Target, the lysozyme inhibitor LprI N-terminal domain-containing protein from Pseudoalteromonas: MIKTINIFLFFTIVFSYETLARSEALTDCSHLESDHPQKAKRYLMCLDGNIELLERSRQTWITKLLMDTEELEKNTGNTQLMPIIKRSLLSQSRYMEDSCKWRYLKELPNSTRAAKVFKRCKISFLQQHAQELQANF

Starting antibody Fv: VH: EVQLVESGGGLVQPGGSLRLSCAASGFISLFAFTHWVRQAPGKGLEWVAGIRGDGVSAYYADSVKGRFTISADTSKNTAYLQMNSLRAEDTAVYYCARMDRDKLDNRDYWGQGTLVTVSS VL: DIQMTQSPSSLSASVGDRVTITCRASQDIDNWLAWYQQKPGKAPKLLISWASSLQSGVPSRFSGSGSGTDFTLTISSLQPEDFATYYCQQFWSSRLTFGQGTKVEIK

The two are predicted to dock like this:
């Protein structure tokens, strides 16, 4: 029983890593991409759907990291790890926002192209961060 | 820090139109949505519409879809709610809110609300 | 849309009582749930985000729990200033929804 629970926990971690690395087959939005302004709106909404999926995945892994770190600090008494992890997560979030923001601003006043560039940028960062959170180094 | 100020509420007849504004001061994240949430007298909170900080992606409650339009002017840090074909059941205090949801940086900003009254 | 059902719709309690409010989502929303407090004539105030994360400046007597579809807000020792209406709200979808509210009255 205890061994089965431990095996399940390890399998869940490995399974979650493989599942998130595959990204549950994000929606292919490429067939909606168009120069036509009204069709561009459907493309942007499709990209938003992928952003939502990736944010859910990323937040799941952040939650797990923070919970595991809290347990480790409780068991060892080491309080140095949590502040560094939180600072790392905050720095990633700020870097992602600013990296996508300047690419957005560069495209103005073409707001449709600006939104496209921002959303594609955000998707790229979210995918990379979710993969990083699962990786063994 | 971020402050939100709504304006544009008032008394209007059924079938009329109003335009609400939500002006923000301070920094606005492109991750954050601007939302309109209304509350009829003696009733609960009802989400009405939301728009991403990029000013393009907009979402609507079914009760207002086709009648209300949310928009944003990112250069002015201002969101708008154009309300057309108003009905008595649209009578409410309308709040604008900015919600930034990140596990490490959760922030909510709410205005104090603007009253919209739809009656003959 | 994701429906949020709160229980009870109202309650009366004495200062010092433990108060429990529940919220059920019509689908799995993981922990993407917020709790708000609203006093008459005021805008809603965020108490808890991500089901259990207490916002800065919110007293520690407030706590949240749950994930998936069932969520609970607890006030461990009710205070006179806790007289208010409480709302749960999901942000799993970009189309937000609120519970219908729970009015907490002090006996």
């Amino acid at each position: 029983m205890i061994k089965t629970i431990n095996i399940f926990l390890f399998f869940t971690i490995v399974f979650s890593y493989e599942t998130l690395a595959r990204s549950e087959a994000l929606t292919d939005c490429s067939h909606l991409e168009s120069d036509h302004p009204q069709k561009a709106k459907r493309y942007l909404m499709c990209l938003d759907g992928n952003i939502e999926l990736l944010e859910r995945s990323r937040q799941t892994w952040i939650t797990k990291l923070l919970m595991d770190t809290e347990e480790l600090e409780k068991n060892t008494g080491n309080t140095q790890l949590m502040p560094i992890i939180k600072r790392s997560l905050l720095s990633q979030s700020r870097y992602m926002e600013d990296s996508c923001k300047w690419r957005y601003l560069k495209e103005l006043p073409n707001s449709t192209r600006a939104a496209k560039v921002f959303k594609r940028c955000k998707i790229s960062f979210l995918q990379q961060h979710a993969q990083e959170l699962q990786a063994n180094f | 820090e971020v402050q939100l100020v709504e304006s544009g509420g008032g008394l209007v007849q059924p079938g009329g139109s109003l335009r609400l504004s939500c002006a923000a001061s301070g920094f606005i994240s492109l991750f954050a949505f601007t939302h309109w949430v209304r509350q009829a007298p003696g009733k609960g909170l009802e989400w009405v519409a939301g728009i991403r900080g990029d000013g393009v992606s907009a979402y609507y409650a079914d009760s207002v879809k086709g009648r209300f339009t949310i928009s944003a002017d990112t250069s002015k840090n201002t969101a708008y709610l154009q309300m057309n074909s108003l009905r008595a059941e649209d009578t409410a205090v309308y709040y604008c809110a900015r919600m930034d949801r990140d596990k490490l940086d959760n922030r909510d900003y709410w205005g104090q609300g603007t009253l919209v009254t739809v009656s003959s | 849309d994701i429906q949020m059902t709160q229980s009870p719709s109202s309650l009366s309690a004495s200062v010092g009582d433990r108060v429990t409010i529940t919220c059920r989502a019509s689908q799995d929303i993981d922990n993407w749930l917020a709790w708000y407090q609203q006093k008459p004539g005021k805008a809603p105030k965020l108490l808890i985000s991500w089901a259990s994360s207490l916002q800065s400046g919110v007293p520690s007597r407030f706590s949240g729990s749950g994930s998936g579809t069932d969520f609970t807000l607890t006030i461990s020792s009710l205070q006179p200033e806790d007289f208010a209406t409480y709302y749960c709200q999901q942000f799993w979808s970009s189309r937000l929804t609120f519970g219908q509210g729970t009015k907490v009255e002090i006996k």

The site is a helical surface mixing charged residues, such as Glu52, Arg58 and Glu97, with nonpolar ones, such as Leu89 and Phe118. Antibody residues are marked HC (heavy chain) or LC (light chain), and unmarked residues belong to the target. Numbering is sequential along each chain. All structures and binding effects here are computed and would need confirming by experiment.

## Design 1

Q: In CDR-H1, HC Leu30 rests against Lys101, Tyr104 and Phe118. In CDR-L3, LC Ser94 hydrogen-bonds to Glu52. What does HC L30F + LC S94R do?

A: It outperforms the start in silico and becomes the working design. The phenylalanine keeps leucine's partners and adds packing and a backbone hydrogen bond with Glu97, while the arginine forms a salt bridge with Glu55. Either mutation, or both, could be responsible.

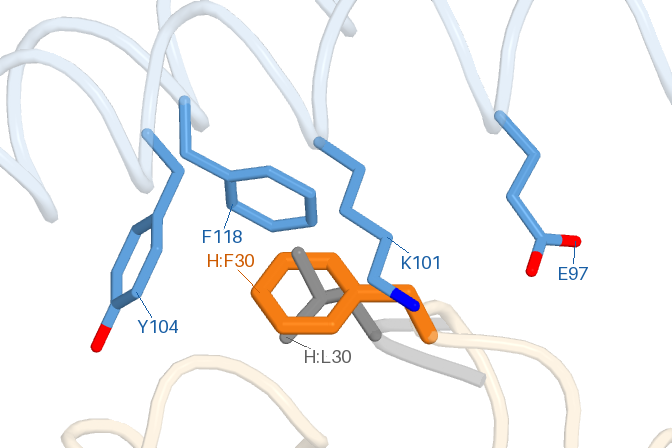
HC L30F beside Glu97, Lys101, Tyr104 and Phe118, with the old side chain gray, the new orange and the target's residues blue. Each close-up shows one of several predicted models, with close polar atoms joined by dashes; some don't hold up in repeat predictions, and the text doesn't count them.

## Design 2

Q: Neighboring LC Ser93 only grazes Arg56. How does LC S93R fare?

A: Predicted binding is about the same, and the mutation is dropped. The new arginine lies near the equally positive Arg56, a repulsion perhaps offset by added light-chain packing with Glu52 and Glu55.

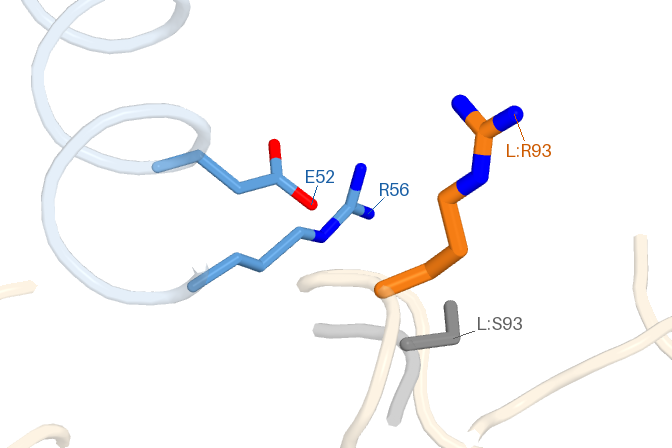
LC S93R with Glu52 and Arg56.

## Design 3

Q: HC Ser29 hydrogen-bonds to Glu97, and HC Leu104 in CDR-H3 lies against Leu66, Lys86, Leu89 and Leu90. What follows from HC S29T + HC L104R?

A: The predicted effect is strongly negative. No reliable bound arrangement emerges. A positive charge among leucines and beside a lysine is a plausible cause, though the threonine may contribute.

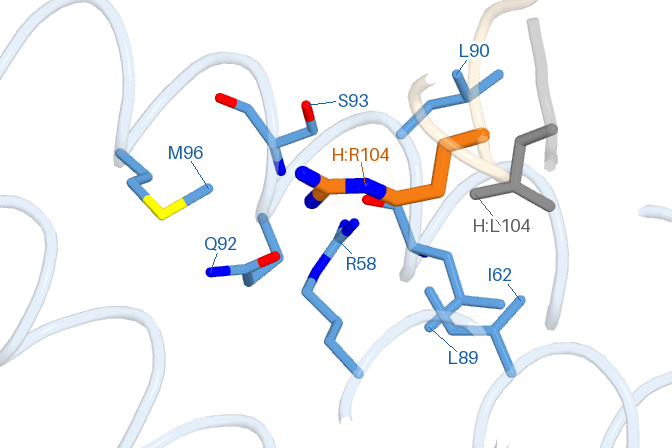
HC L104R overlaid on the earlier pose, near Ile62, Leu89 and Leu90.

## Design 4

Q: HC Phe31 touches Met96, Glu97, Cys100, Phe118 and Lys122, while HC Ser57 in CDR-H2 hydrogen-bonds to Asp48 and Lys119. What about HC F31N + HC S57G?

A: This design is predicted to bind worse than the working design. The asparagine hydrogen-bonds to Lys122, and the glycine merely brushes Met45. Losing the ring's packing, the serine's bonds or both probably accounts for the decline.

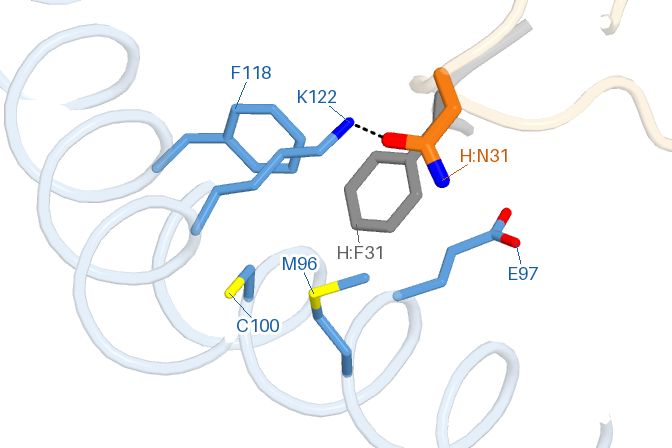
HC F31N with Met96, Glu97, Phe118 and Lys122.

## Design 5

Q: HC F31I + LC R94N replaces that same ring and the arginine paired with Glu55. Which way does the prediction move?

A: The pair underperforms in silico. The isoleucine retains only Glu97 and Phe118, and the asparagine hydrogen-bonds to Glu52. Being hydrophobic may not suffice at HC 31, although the lost light-chain charge clouds that reading.

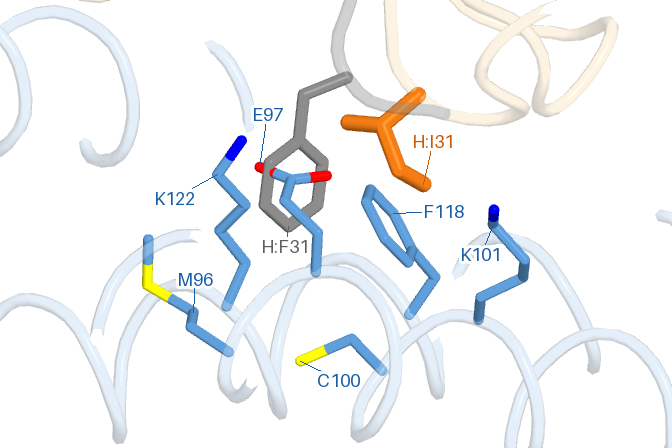
HC F31I among Met96, Glu97, Phe118 and Lys122.

## Design 6

Q: LC Trp92 lies against Arg56 and makes a backbone hydrogen bond with it. What does LC W92D do?

A: It is predicted to weaken binding. The aspartate keeps the backbone bond and gains a salt bridge to Arg56, but heavy-chain contacts with Cys100 and Tyr104 are lost. A broad ring against arginine may be worth more than a charge pair that competes with water.

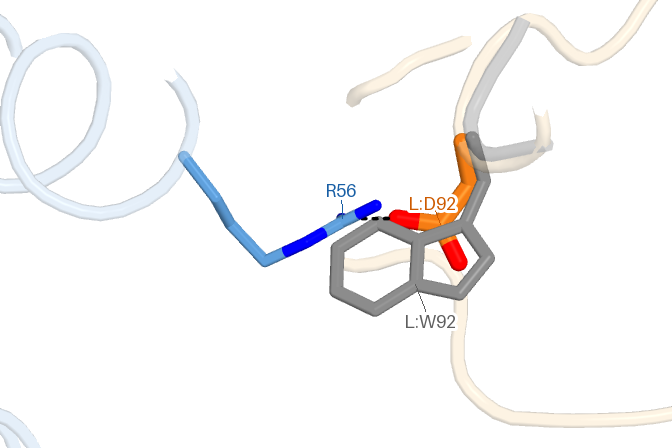
LC W92D beside Arg56.

## Design 7

Q: In the working design, HC Asp102 of CDR-H3 lightly contacts Arg58, Gln59 and Ser93. How does HC D102R compare?

A: It is predicted to bind far worse, and the antibody cannot be placed with confidence. A long, positive side chain probably crowds this spot and repels Arg58.

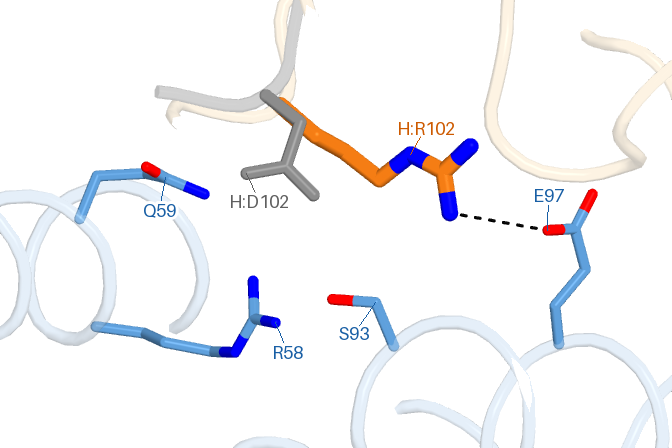
HC D102R with Arg58, Gln59, Ser93 and Glu97.

## Design 8

Q: HC Lys103 leans on Ile62 and has a backbone hydrogen bond with Gln59. What is the effect of HC K103W?

A: The predicted effect is negative. The tryptophan reaches both Ile62 and Leu66, but the Gln59 bond disappears. Its bulk may shift the loop at a cost that the added packing cannot repay.

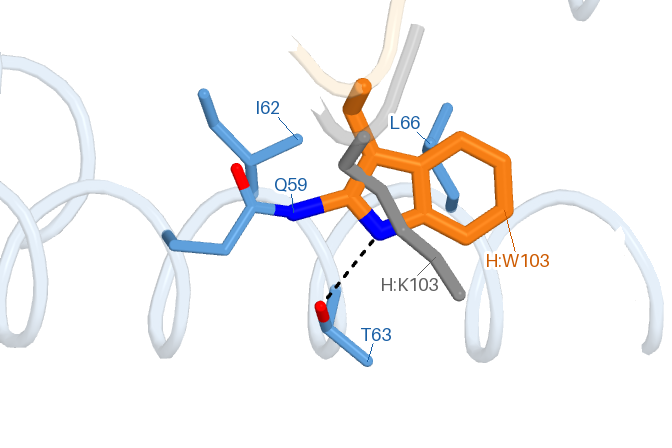
HC K103W near Gln59, Ile62, Thr63 and Leu66.

## Design 9

Q: HC Phe30 contacts Glu97, Lys101, Tyr104 and Phe118. What happens with HC F30N?

A: The design underperforms by a wide margin in silico, leaving no trustworthy model of the complex. A small polar amide is probably a poor substitute for a ring next to two target aromatics.

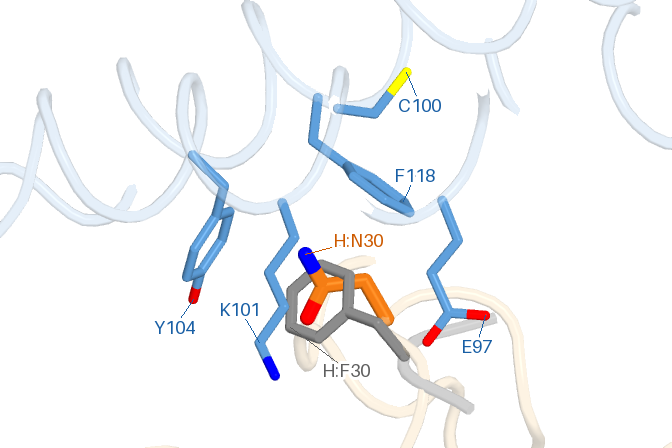
HC F30N overlaid on the earlier pose, with Glu97, Lys101, Tyr104 and Phe118.

## Design 10

Q: HC F30Q + LC R94K puts a longer amide at that site and a lysine in place of Glu55's partner. How does it fare?

A: Much weaker binding is predicted, again without a dependable structure. The result fits a preference for nonpolar bulk at HC 30, though the lysine's share cannot be separated.

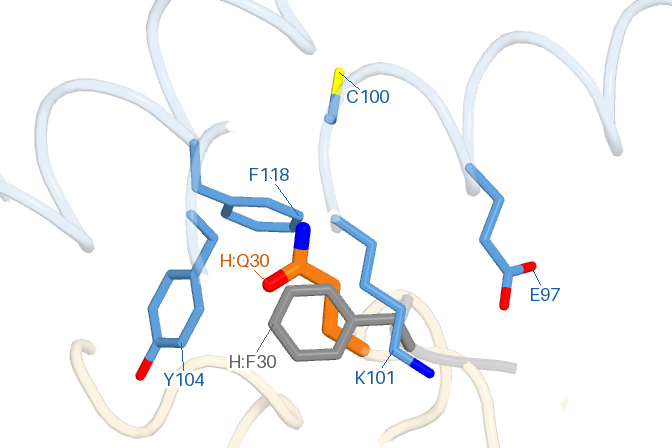
HC F30Q superposed on the earlier pose, with Glu97, Lys101, Tyr104 and Phe118.

## Design 11

Q: HC Leu104 spans Leu66, Lys86, Leu89 and Leu90. What does shortening it with HC L104V do?

A: The mutation is predicted to strengthen binding and joins the working design. The valine touches only Leu89, while LC Arg94 now rests against Glu52. These contacts do not readily explain the gain; a compact side chain may let the loop settle more comfortably.

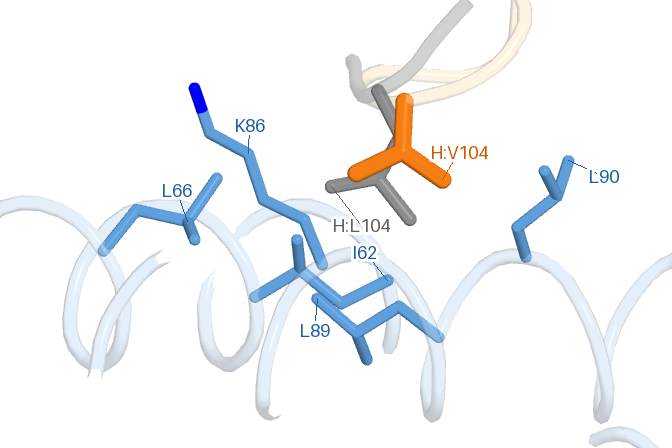
HC L104V with Leu66, Lys86, Leu89 and Leu90.

## Design 12

Q: HC Ile28 in CDR-H1 has no lasting contact with the target. What comes of HC I28F?

A: The predicted effect is about neutral, so isoleucine stays. The ring only skims Glu97, probably too lightly to matter.

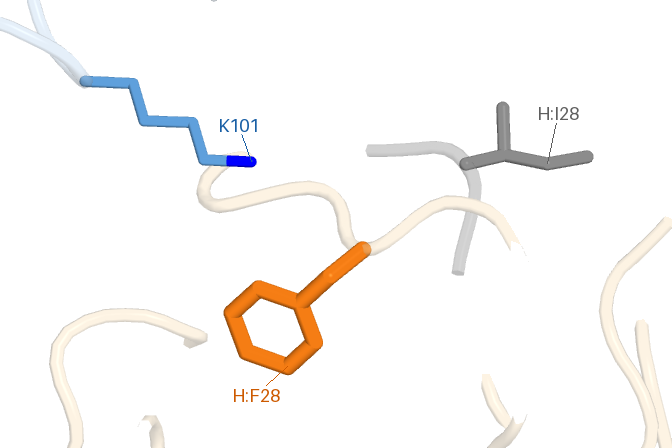
HC I28F near Lys101, with the previous binder overlaid on the new pose.

## Design 13

Q: HC Asp102 now forms a salt bridge with Arg58 and a hydrogen bond with Ser93. How does HC D102E compare?

A: The two perform similarly in silico, and aspartate is retained. The glutamate preserves the salt bridge, hydrogen-bonds to Gln59 and touches Ser93, but also approaches the negative Glu55. Gains and costs plausibly cancel.

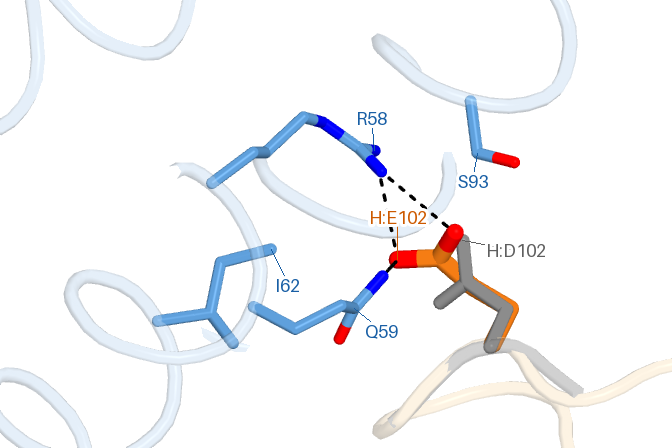
HC D102E with Arg58, Gln59, Ile62 and Ser93.

## Design 14

Q: HC D102I + LC R94K replaces the same aspartate and the arginine resting on Glu52. What is the result?

A: The pair is predicted to bind far worse. The isoleucine touches Ser93 but cannot pair with Arg58, the new lysine finds no stable partner, and HC Lys103 loses its bond to Gln59. This fits a preference for an acid at HC 102, but both mutations may contribute.

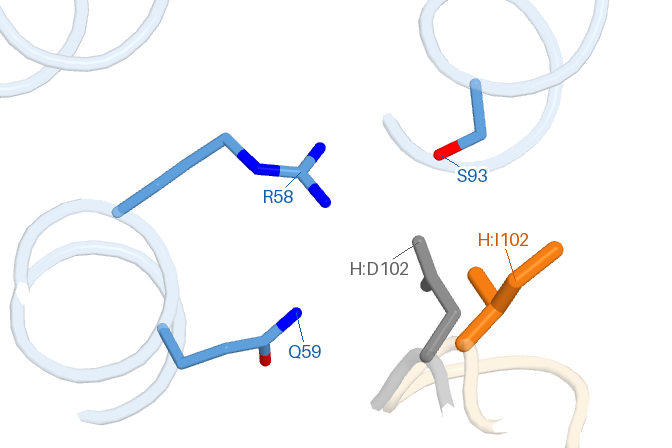
HC D102I beside Arg58, Gln59 and Ser93.

## Design 15

Q: LC Trp50 in CDR-L2 sits against Gln59. What does LC W50R do?

A: It is predicted to weaken binding sharply, and its placement is too uncertain to show contacts. The flat ring may supply a packing surface that a flexible, charged chain cannot.

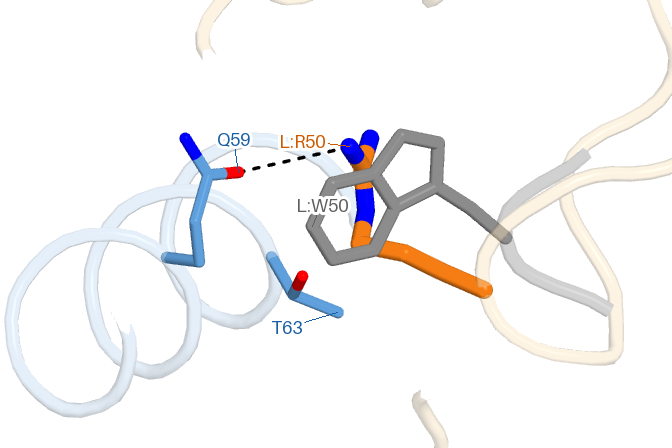
LC W50R with Gln59 and Thr63.

## Design 16

Q: HC Phe33 in CDR-H1 makes no consistent contact with the target. What comes of HC F33R?

A: It outperforms the working design in silico and is kept. The arginine has no regular target partner either, and LC Arg94 loses its packing against Glu52, so the contacts leave this gain unexplained.

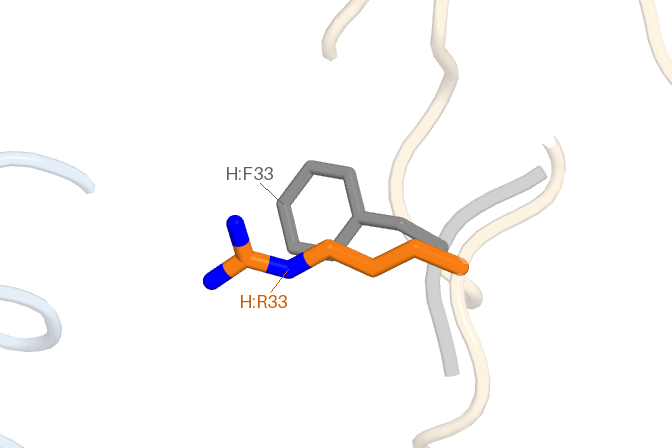
HC F33R, with no target residue close enough to draw.

## The resulting design

The best design overall carries HC L30F + HC F33R + HC L104V + LC S94R: VH: EVQLVESGGGLVQPGGSLRLSCAASGFISFFARTHWVRQAPGKGLEWVAGIRGDGVSAYYADSVKGRFTISADTSKNTAYLQMNSLRAEDTAVYYCARMDRDKVDNRDYWGQGTLVTVSS VL: DIQMTQSPSSLSASVGDRVTITCRASQDIDNWLAWYQQKPGKAPKLLISWASSLQSGVPSRFSGSGSGTDFTLTISSLQPEDFATYYCQQFWSRRLTFGQGTKVEIK

It is predicted to bind far better than the start, with moderate confidence in the modelled interface.

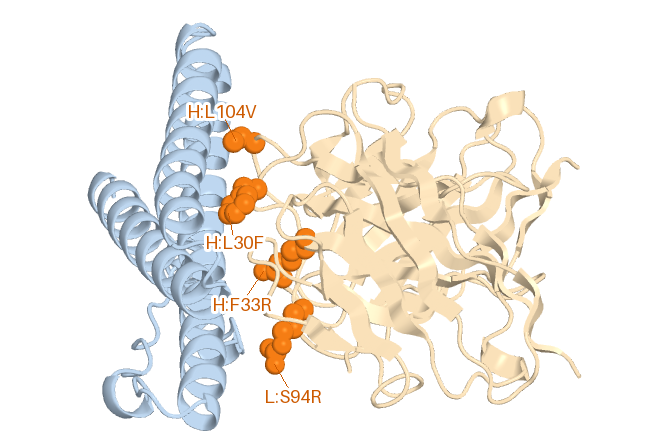
The final complex, with the target pale blue, the binder pale orange and the mutated side chains as orange spheres.

For this target, the predictions favor aromatic packing combined with matched charges. Phenylalanines at HC 30 and HC 31 cover the patch around Glu97 and Phe118, while tryptophans at LC 50 and LC 92 meet Gln59 and Arg56. An acid of either length at HC 102 pairs with Arg58. Arginine at LC 94 pairs with Glu52 in the final model, though its benefit is never isolated. CDR-H2 adds polar bonds to Asp48 and Lys119.

The predictions also prefer lysine to tryptophan at HC 103, compact valine at HC 104 and, for unclear reasons, arginine at HC 33. They argue against polar amides at HC 30, giving up the acid at HC 102, and trading the rings at LC 50 or LC 92 for charged side chains, even when a new salt bridge forms.